# Side-chain swaps in a nanobody modelled against a RimJ/RimL family acetyltransferase

The target is a RimJ/RimL family protein N-acetyltransferase from Micrococcaceae.

Target sequence: MELIDFSQPPTLTDDGLTLRKHRLEDVDAVYERCRDAASIAWTTIPREYTRDMAEEYVKGLLAGDGPTWSWALEADGTYAGTLDLRFSGVDNAEELELARADAERFGGVRPLPTGEVGFVTHPAFRGRGLMGRAVRLGLGEAFRRGLIERAVWKAKAGNVGSLKAARAAGFPPHIEAPAILSERGINNDGWVSVLTREQWETAQSEAG

Starting nanobody, numbered sequentially along the chain: EVQLVESGGGLVQAGGSLRLSCVASGITGPLKNMAWYRQPPGNERDWVATITDGGTKYADSVKGRFTVSRDNAKNTLYLQMNSLEPEDTATYYCWDQDLLIWGQGTLVTVSS

A model of the two together, with the target as the first chain:
């Protein structure tokens, strides 16, 4: 059995929205979004963001340095944002299956396989509900493949745009979680929500 | 499997005190980033107190009356609740902020 190559996220589509692997042609759009004042306010994007930084970012996503599916969102052929799904407790599908078998055999449990979402919507595409649809689509694929038992969303407290996308994707109401976001040794207050497999499965049956 | 089990809840008169405990099992290191939340009947779960290596934080409604602490020799998180008021009536939950897991909860009822 082959290990999952996280640098090759599956292509997903839904009604004019495509989630695809990044490509070098995305650099200009990434550069544009990273100069946006709202993006800078809610993330750690440097104030003096350069095109070389955007190019290095996209090249890093293509290299696939960690257990992360990274999607470029495409709306009607145009780059609309980036969605990351970062896995923890999962090395690949084979190792996840072995961990489940060990739990059954020995009564022990590895930490739950988790997918943490992170995303930035291009400013030209905000307010259309695209990111919520994208997150729902990406999480659905990860749950259906058995890669995760839960999804996690975190944001700086006050990031209502991120909250709206998470709620639209099926995350339950968030909790306030002081000191949950660690940046450069400083803990910031955040919002967090956890979507379990059971909650996801229930939502699928009700939609049916 | 990591489990968080709260205890110490019960019925208490207004002005009284209770000490809640949350025992962690299945953990392989010291308790780090932990919190207490509470859910009043028919309401959402509200943040109460957080303890990290950087210190403690409290919701304004409990500041000065509640104290969070931990004893890593016993893998236990505590909430000392003093000067209890009827508005403190809730199910109290332990939260591990690194593992993002909840305990089962312990009911505190404060009578007037």
């Amino acid at each position: 059995m082959e290990l999952i190559d996280f640098s090759q996220p599956p292509t997903l589509t839904d009604d004019g929205l495509t989630l695809r692997k990044h490509r070098l042609e995305d650099v200009d759009a990434v550069y544009e979004r990273c100069r946006d004042a709202a993006s800078i306010a809610w993330t750690t994007i440097p104030r003096e963001y350069t095109r070389d930084m955007a190019e290095e970012y996209v090249k890093g996503l293509l290299a696939g340095d960690g257990p992360t599916w990274s999607w470029a969102l495409e709306a009607d052929g145009t780059y609309a944002g980036t969605l990351d799904l970062r896995f923890s407790g999962v090395d690949n599908a084979e190792e996840l299956e072995l961990a489940r078998a060990d739990a059954e055999r020995f009564g022990g449990v590895r930490p739950l396989p988790t997918g943490e979402v992170g995303f930035v919507t291009h400013p030209a595409f905000r307010g259309r509900g695209l990111m919520g649809r994208a997150v729902r689509l990406g999480l659905g694929e990860a749950f259906r493949r058995g890669l995760i038992e839960r999804a996690v969303w975190k944001a700086k407290a006050g990031n209502v745009g991120s909250l709206k996308a998470a709620r639209a994707a099926g995350f339950p109401p968030h909790i306030e979680a002081p000191a949950i976001l660690s940046e450069r040794g400083i803990n910031n207050d955040g919002w967090v929500s956890v979507l379990t497999r059971e909650q996801w499965e229930t939502a699928q049956s009700e939609a049916g | 499997e990591v489990q968080l089990v709260e205890s110490g809840g019960g019925l208490v008169q207004a002005g009284g005190s209770l000490r809640l405990s949350c025992v962690a099992s299945g953990i392989t290191g010291p308790l780090k980033n932990m919190a207490w939340y509470r859910q009043p009947p028919g309401n959402e779960r509200d943040w109460v107190a957080t303890i990290t290596d950087g210190g403690t934080k409290y919701a304004d409604s409990v500041k000065g009356r509640f104290t969070v602490s931990r004893d890593n020799a016993k893998n236990t998180l505590y909430l000392q609740m003093n000067s209890l008021e009827p508005e403190d009536t809730a199910t109290y939950y332990c939260w591990d902020q690194d593992l993002l897991i909840w305990g089962q909860g312990t009911l505190v009822t404060v009578s007037s």

The structures and binding effects described here, however plausible, are computed predictions and not measurements.

1. Lys57Arg/Leu100Asn alters the starting design, which is the first template. In CDR2, Lys57 rests on target Pro178 and forms a salt bridge with target Asp189; in CDR3, Leu100 lies against target Val152 and hydrogen-bonds through its backbone to target Arg150. Against the template, the variant is predicted to be a much poorer binder. No reliable pose emerges. A polar amide may suit the valine contact badly, though either swap could be responsible.

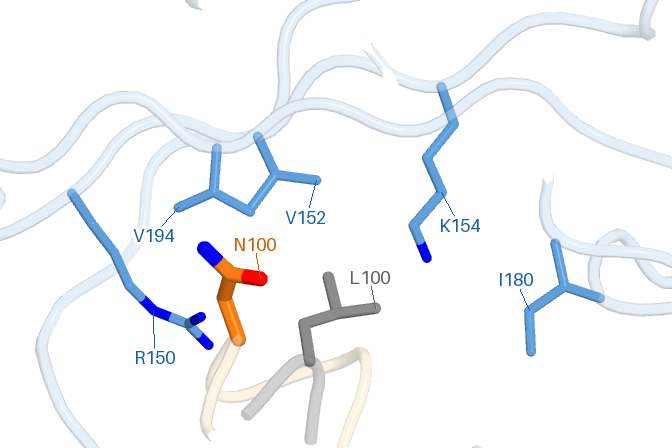
Leu100Asn near target Arg150, Val152 and Lys154, with the old side chain gray, the new one orange and target residues blue. Throughout, dashed lines are the polar contacts of just the one model drawn; the discussion ignores those that don't recur across predictions.

2. Leu99Ile/Ile101Leu exchanges isomers in CDR3, where Leu99 makes a backbone hydrogen bond to target Arg150 and Ile101 only grazes it. The computed outcome, relative to the template, is a large loss. Ile99 keeps the bond, Leu101 has no lasting contact, and binder Leu100 reaches target Lys154. These small differences do not explain the result.

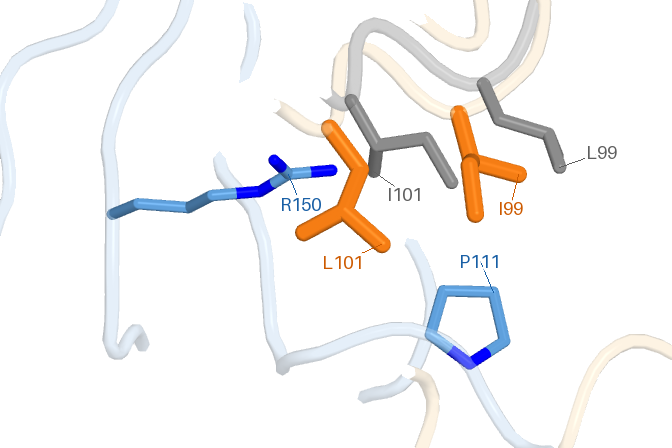
Leu99Ile/Ile101Leu beside target Pro111 and Arg150.

3. Thr52Asn/Trp95Phe/Ile101Gln replaces a CDR2 threonine that brushes target Ala179, a CDR3 tryptophan lying on target Ile175, and the isoleucine near target Arg150. In the model, the swaps appear to impair binding severely. Asn52 gains a hydrogen bond to the backbone of target Ala179, and the other two keep their partners. The smaller ring may cover the hydrophobic surface less well, but no swap is isolated.

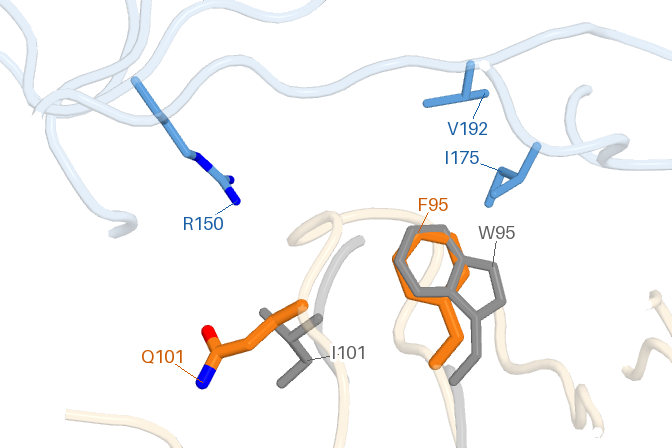
Trp95Phe/Ile101Gln with target Arg150, Ile175 and Val192.

4. Lys57Asn/Trp95Leu removes both the lysine paired with target Asp189 and the indole on target Ile175. Predicted affinity falls steeply, and the binder has no dependable placement. Giving up a charge pair and a broad nonpolar face together is a plausible cause.

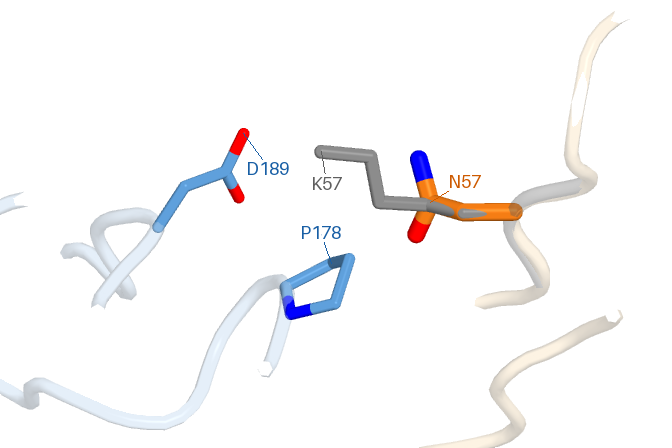
Lys57Asn near target Pro178 and Asp189, with the variant laid onto the earlier design's pose.

5. Thr52Arg/Leu99Tyr/Leu100Thr changes the threonine near target Ala179 and both leucines bonded to target Arg150. The swaps are predicted to leave the binder far weaker than the template. The pose shifts: Arg52, along with binder Asn33 and Thr50, meets target Ile180, while binder Tyr37 stops packing against target Ile175. The backbone bonds survive, and Thr100 keeps target Val152 and adds a hydrogen bond to target Lys154. The new contacts may not repay the cost of placing polar groups against nonpolar surface.

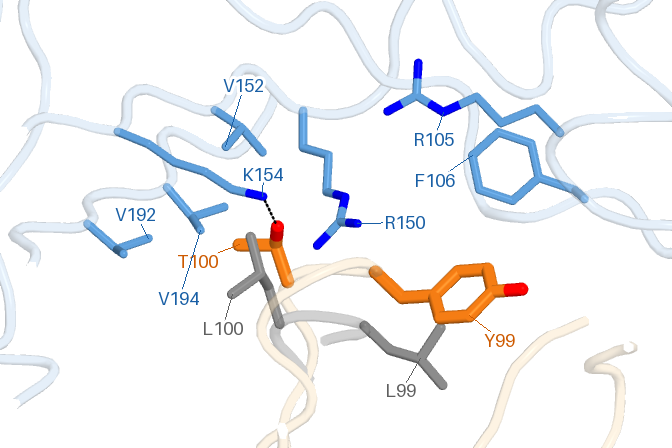
Leu100Thr/Leu99Tyr among target Arg150, Val152, Lys154 and Val192.

6. Gly54Ser/Leu99Phe/Leu100Val alters the same leucines and a CDR2 glycine that has no stable partner. The modelled outcome is a gain, and this variant becomes the template. Ser54 hydrogen-bonds to target Ser182, while Phe99 and Val100 preserve the leucines' contacts. The pose moves much as in variant 5, bringing binder Asn33 to target Ile180 and binder Thr50 to the backbone of target Pro178, so the shift alone is unlikely to be the reason. The added hydroxyl and the compact, nonpolar valine may both help.

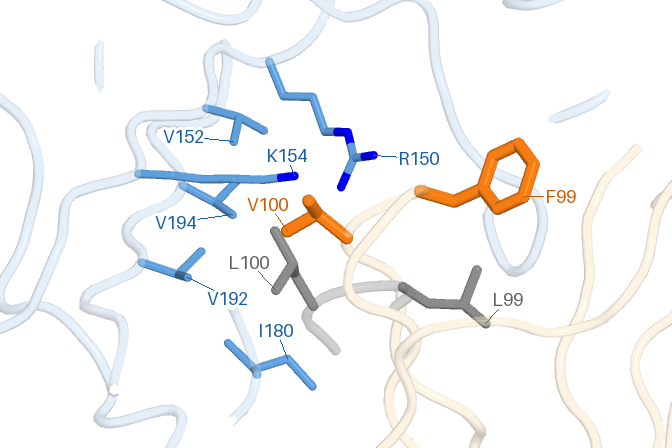
Leu100Val/Leu99Phe with target Arg150, Val152, Val192 and Val194.

7. Thr52Ser/Phe99Tyr/Val100Leu trims a threonine now resting on target Ile180 and enlarges both residues bonded to target Arg150. The swaps appear to damage predicted binding badly, leaving no credible pose. Since the starting design accommodates Leu100, the lost methyl at 52 or the added hydroxyl at 99 may be involved.

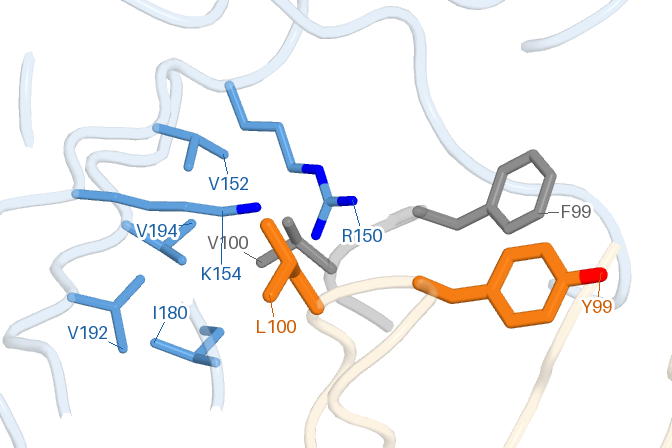
Val100Leu/Phe99Tyr near target Arg150, Val152 and Lys154.

8. Val100Asp acts alone on the valine that bonds to target Arg150 and sits against target Val152. Under this swap, computed affinity drops sharply. Asp100 forms a salt bridge with target Arg150 and touches target Val194, but the backbone bond and the Val152 contact vanish, as does binder Gln97's backbone bond to target Lys154. A carboxylate among valines probably costs more in lost hydration than the salt bridge returns.

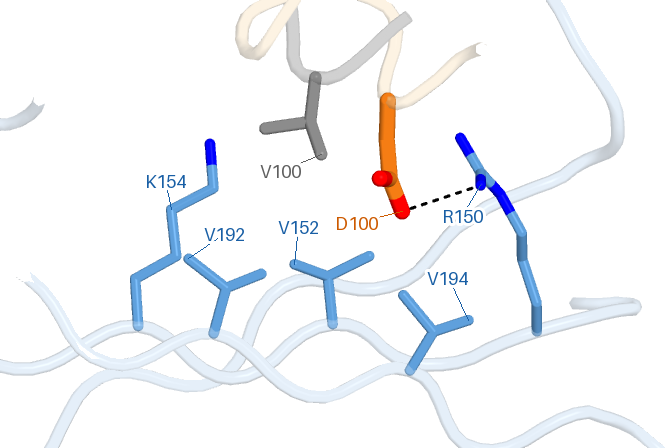
Val100Asp among target Arg150, Val152, Val192 and Val194.

9. Asp98Lys reverses the charge of a CDR3 residue that only skims target Lys154. The swap is predicted to make a better binder and is carried into the template. Lys98 is just as marginal a contact, but binder Val100 reaches target Val192, and binder Asn33 bonds to the backbone of target Ile180 and takes over target Ser182 from binder Ser54. Simple charge pairing would favor the aspartate, so the benefit is probably indirect, perhaps through the seating of the loop.

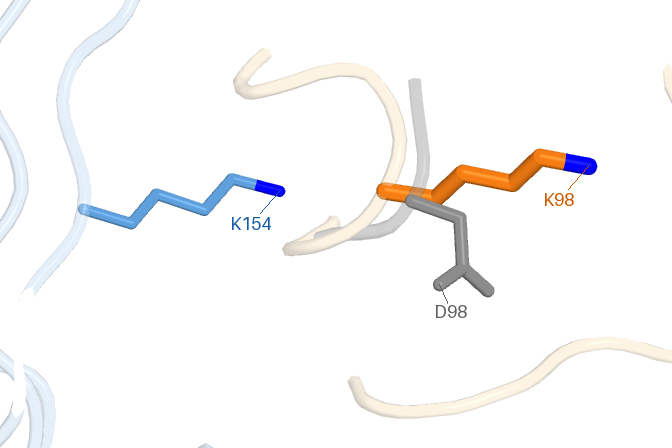
Asp98Lys beside target Lys154.

10. Ser54Gly/Gln97Ala/Val100Phe changes a serine lightly touching target Gly185 and Asn187, a glutamine that bonds to target Lys154 and covers target Ile180 and Leu181, and the valine on target Val152, Val192 and Val194. The predicted outcome against the template is a loss. Ala97 retains only target Ile180, and Phe100 trades target Val194 for Lys154. Shortening residue 97 probably leaves nonpolar surface uncovered, although the other swaps may contribute.

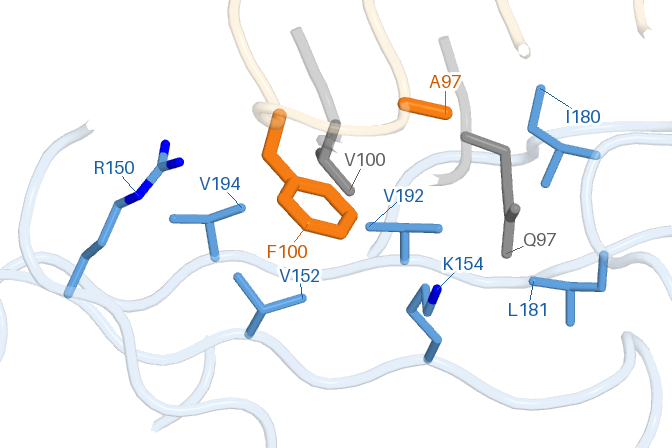
Val100Phe/Gln97Ala with target Val152, Lys154, Ile180 and Leu181.

11. Thr52Tyr replaces a threonine that now nestles against target Asn187 and hydrogen-bonds to it. In the model, this swap appears to impair binding greatly, and no trustworthy pose results. The ring may be too large for the site. Because variants with asparagine, arginine and serine here also fare badly, albeit alongside other swaps, threonine's branched shape may matter as well as its size.

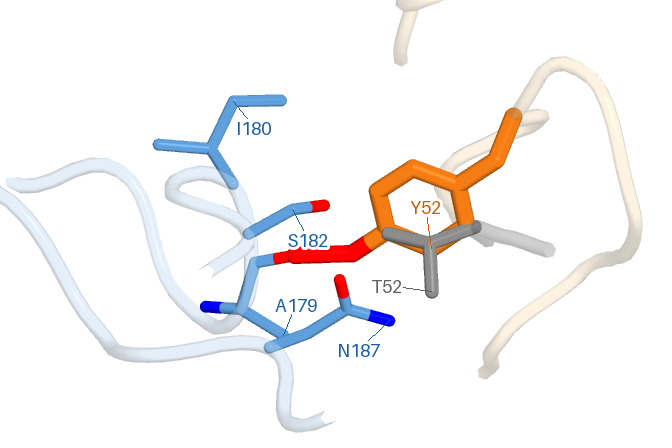
Thr52Tyr near target Ala179, Ile180, Ser182 and Asn187.

12. Gln97Tyr/Lys98Arg changes the glutamine on target Lys154, Ile180 and Leu181 and the lysine at the edge of target Lys154. Predicted affinity moves upward, and both swaps enter the template. Tyr97 keeps the glutamine's contacts and adds packing against target Lys154 and Val192, while Arg98 makes a backbone bond to target Lys154. Binder Ser54 regains target Ser182, and binder Lys57 gives up its salt bridge. The ring plausibly fills a hydrophobic patch, though its share cannot be separated from the arginine's.

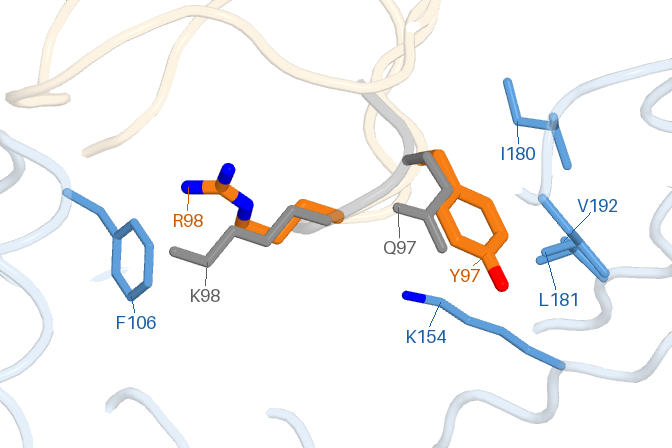
Gln97Tyr/Lys98Arg with target Lys154, Ile180, Leu181 and Val192.

13. Asn33Lys/Tyr97Ala/Arg98Asp replaces the CDR1 asparagine bonded to the backbone of target Ile180, along with the two residues just installed against target Lys154. The variant is predicted to bind less well than the template. The pose shifts, Lys33 and Asp98 lose their predecessors' hydrogen bonds, and Ala97 packs only against target Ile180. Binder Lys57 recovers its salt bridge, but CDR2 loses other contacts. Removing the ring and restoring the aspartate are both likely costs.

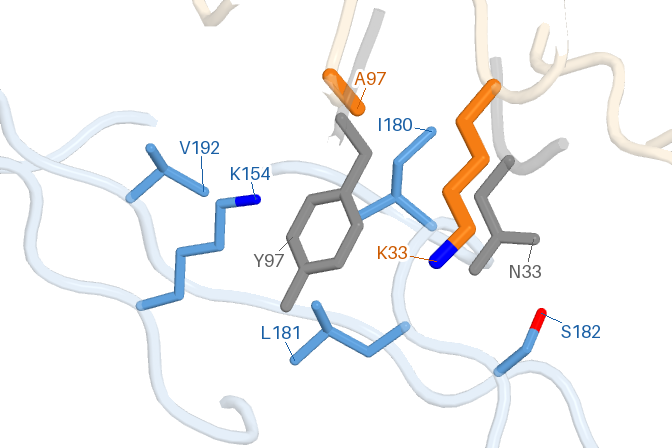
Tyr97Ala/Asn33Lys near target Lys154, Ile180, Leu181 and Ser182.

14. Thr50Leu/Phe99Gln alters the phenylalanine bonded to target Arg150 and a CDR2 threonine that hydrogen-bonds to the backbone of target Pro178 and lies against target Ala179 and Ile180. The computed outcome is a heavy loss, with no convincing pose. Leucine lacks a hydroxyl and may crowd this loop of the target, while glutamine makes position 99 polar; either could be the cause.

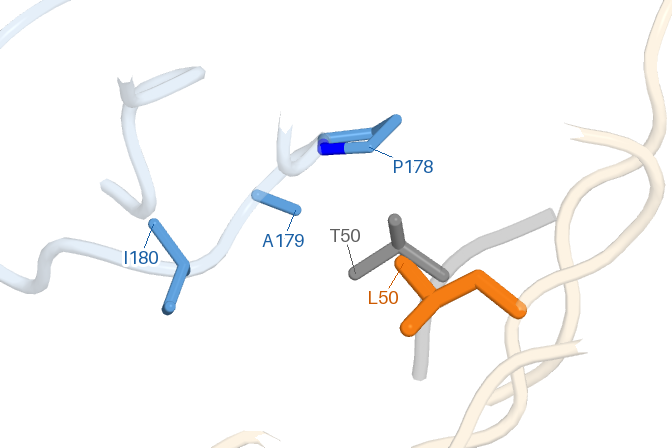
Thr50Leu beside target Pro178, Ala179 and Ile180.

15. Ser54Val/Phe99Leu replaces the serine that hydrogen-bonds to target Ser182 and Asn187, and the phenylalanine at target Arg150. The swaps appear to have little effect on modelled binding, and the template stands. Val54 lies against target Ser182, Gly185 and Asn187, binder Asn33 picks up a bond to target Ser182, and Leu99 keeps the backbone bond. Packing seems able to stand in for the serine's hydrogen bonds, and the ring at 99 looks dispensable.

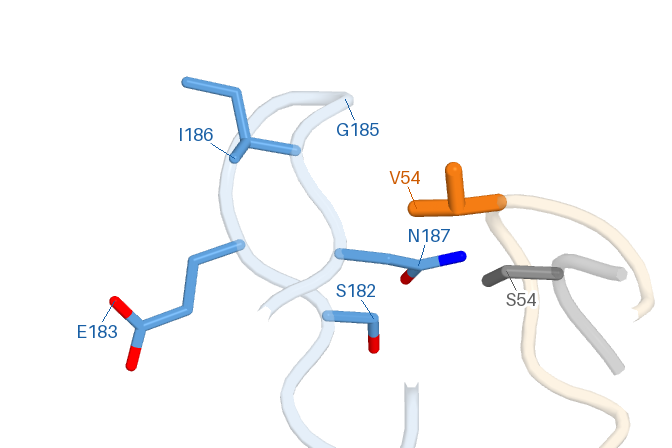
Ser54Val with target Ser182, Gly185 and Asn187.

16. Tyr97Met/Ile101Gly changes the tyrosine spanning target Lys154, Ile180, Leu181 and Val192, and the isoleucine that grazes target Arg150. Predicted affinity moves far downward. Met97 misses target Val192, Gly101 has no steady partner, and binder Thr52 and Ser54 lose contacts. The missing ring may matter, but every variant altering Ile101 fares badly, hinting that this residue supports the shape of CDR3.

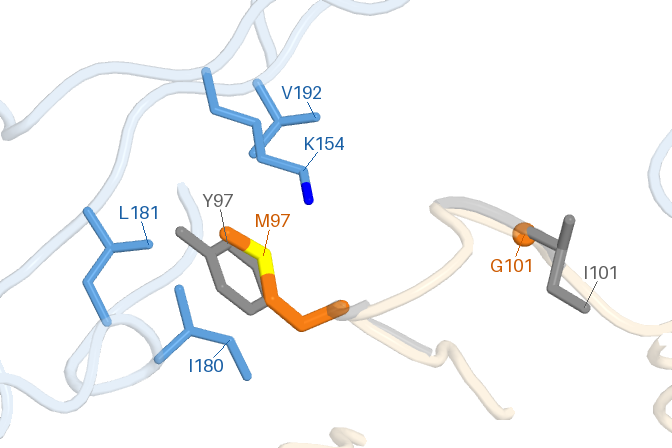
Tyr97Met/Ile101Gly near target Lys154, Ile180, Leu181 and Val192, with the old binder laid onto the new pose.

17. Ile27Val/Asn33Lys alters two CDR1 residues, an isoleucine with no persistent contact and the asparagine on target Ile180. The swaps are predicted to leave binding about unchanged, and the template stands. Lys33 still rests on target Ile180 but lacks the hydrogen bond, and binder Thr52 and Ser54 each lose one too. These polar contacts seem expendable, which suggests that the loss in variant 13 arises mainly in CDR3.

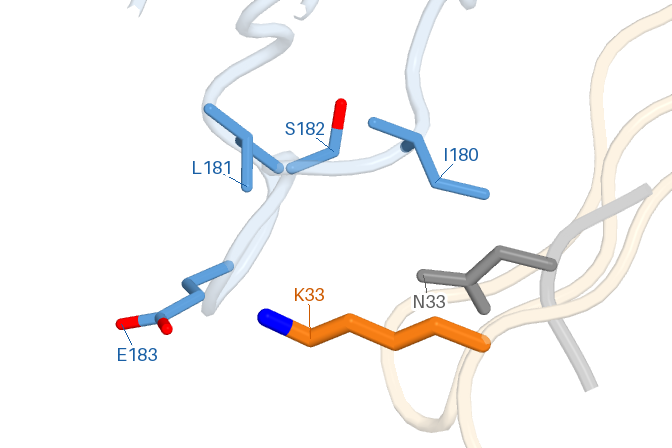
Asn33Lys beside target Ile180, Leu181, Ser182 and Glu183.

The best design is variant 12, which differs from the start by Gly54Ser/Gln97Tyr/Asp98Arg/Leu99Phe/Leu100Val. It is predicted to bind far better than the starting nanobody, with a confidently modelled interface.

Final sequence: EVQLVESGGGLVQAGGSLRLSCVASGITGPLKNMAWYRQPPGNERDWVATITDSGTKYADSVKGRFTVSRDNAKNTLYLQMNSLEPEDTATYYCWDYRFVIWGQGTLVTVSS

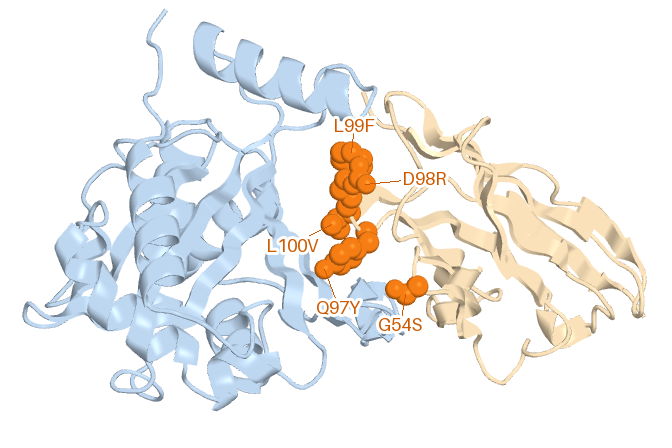
The final complex, with the target pale blue, the binder pale orange and side chains that differ from the start as orange spheres.

The predictions favor a binder that covers the target's nonpolar strand residues while hydrogen-bonding through its CDR3 backbone to target Arg150 and Lys154. Binder Trp95 and Tyr97 supply large aromatic faces across target Ile175, Ile180, Leu181 and Val192, and a compact hydrophobe such as valine at binder position 100 suits target Val152 and Val192. Binder position 99 accepts phenylalanine or leucine, and position 98 does better with lysine or arginine than with aspartate. Along target residues 178 to 187, the models favor threonines at binder positions 50 and 52, with serine or valine at 54. The framework contributes Trp47 on target Pro178, Trp102 on target Ile175 and Tyr37 bonded to the backbone of target Glu176.

The clearest things to avoid are a carboxylate at binder position 100, even one that gains a salt bridge, and a bulky ring at 52. Other polar residues at 99 or 100, alanine at 97, and replacements of binder Thr50, Lys57, Trp95 or Ile101 also accompany predicted losses, though only in combination with other swaps.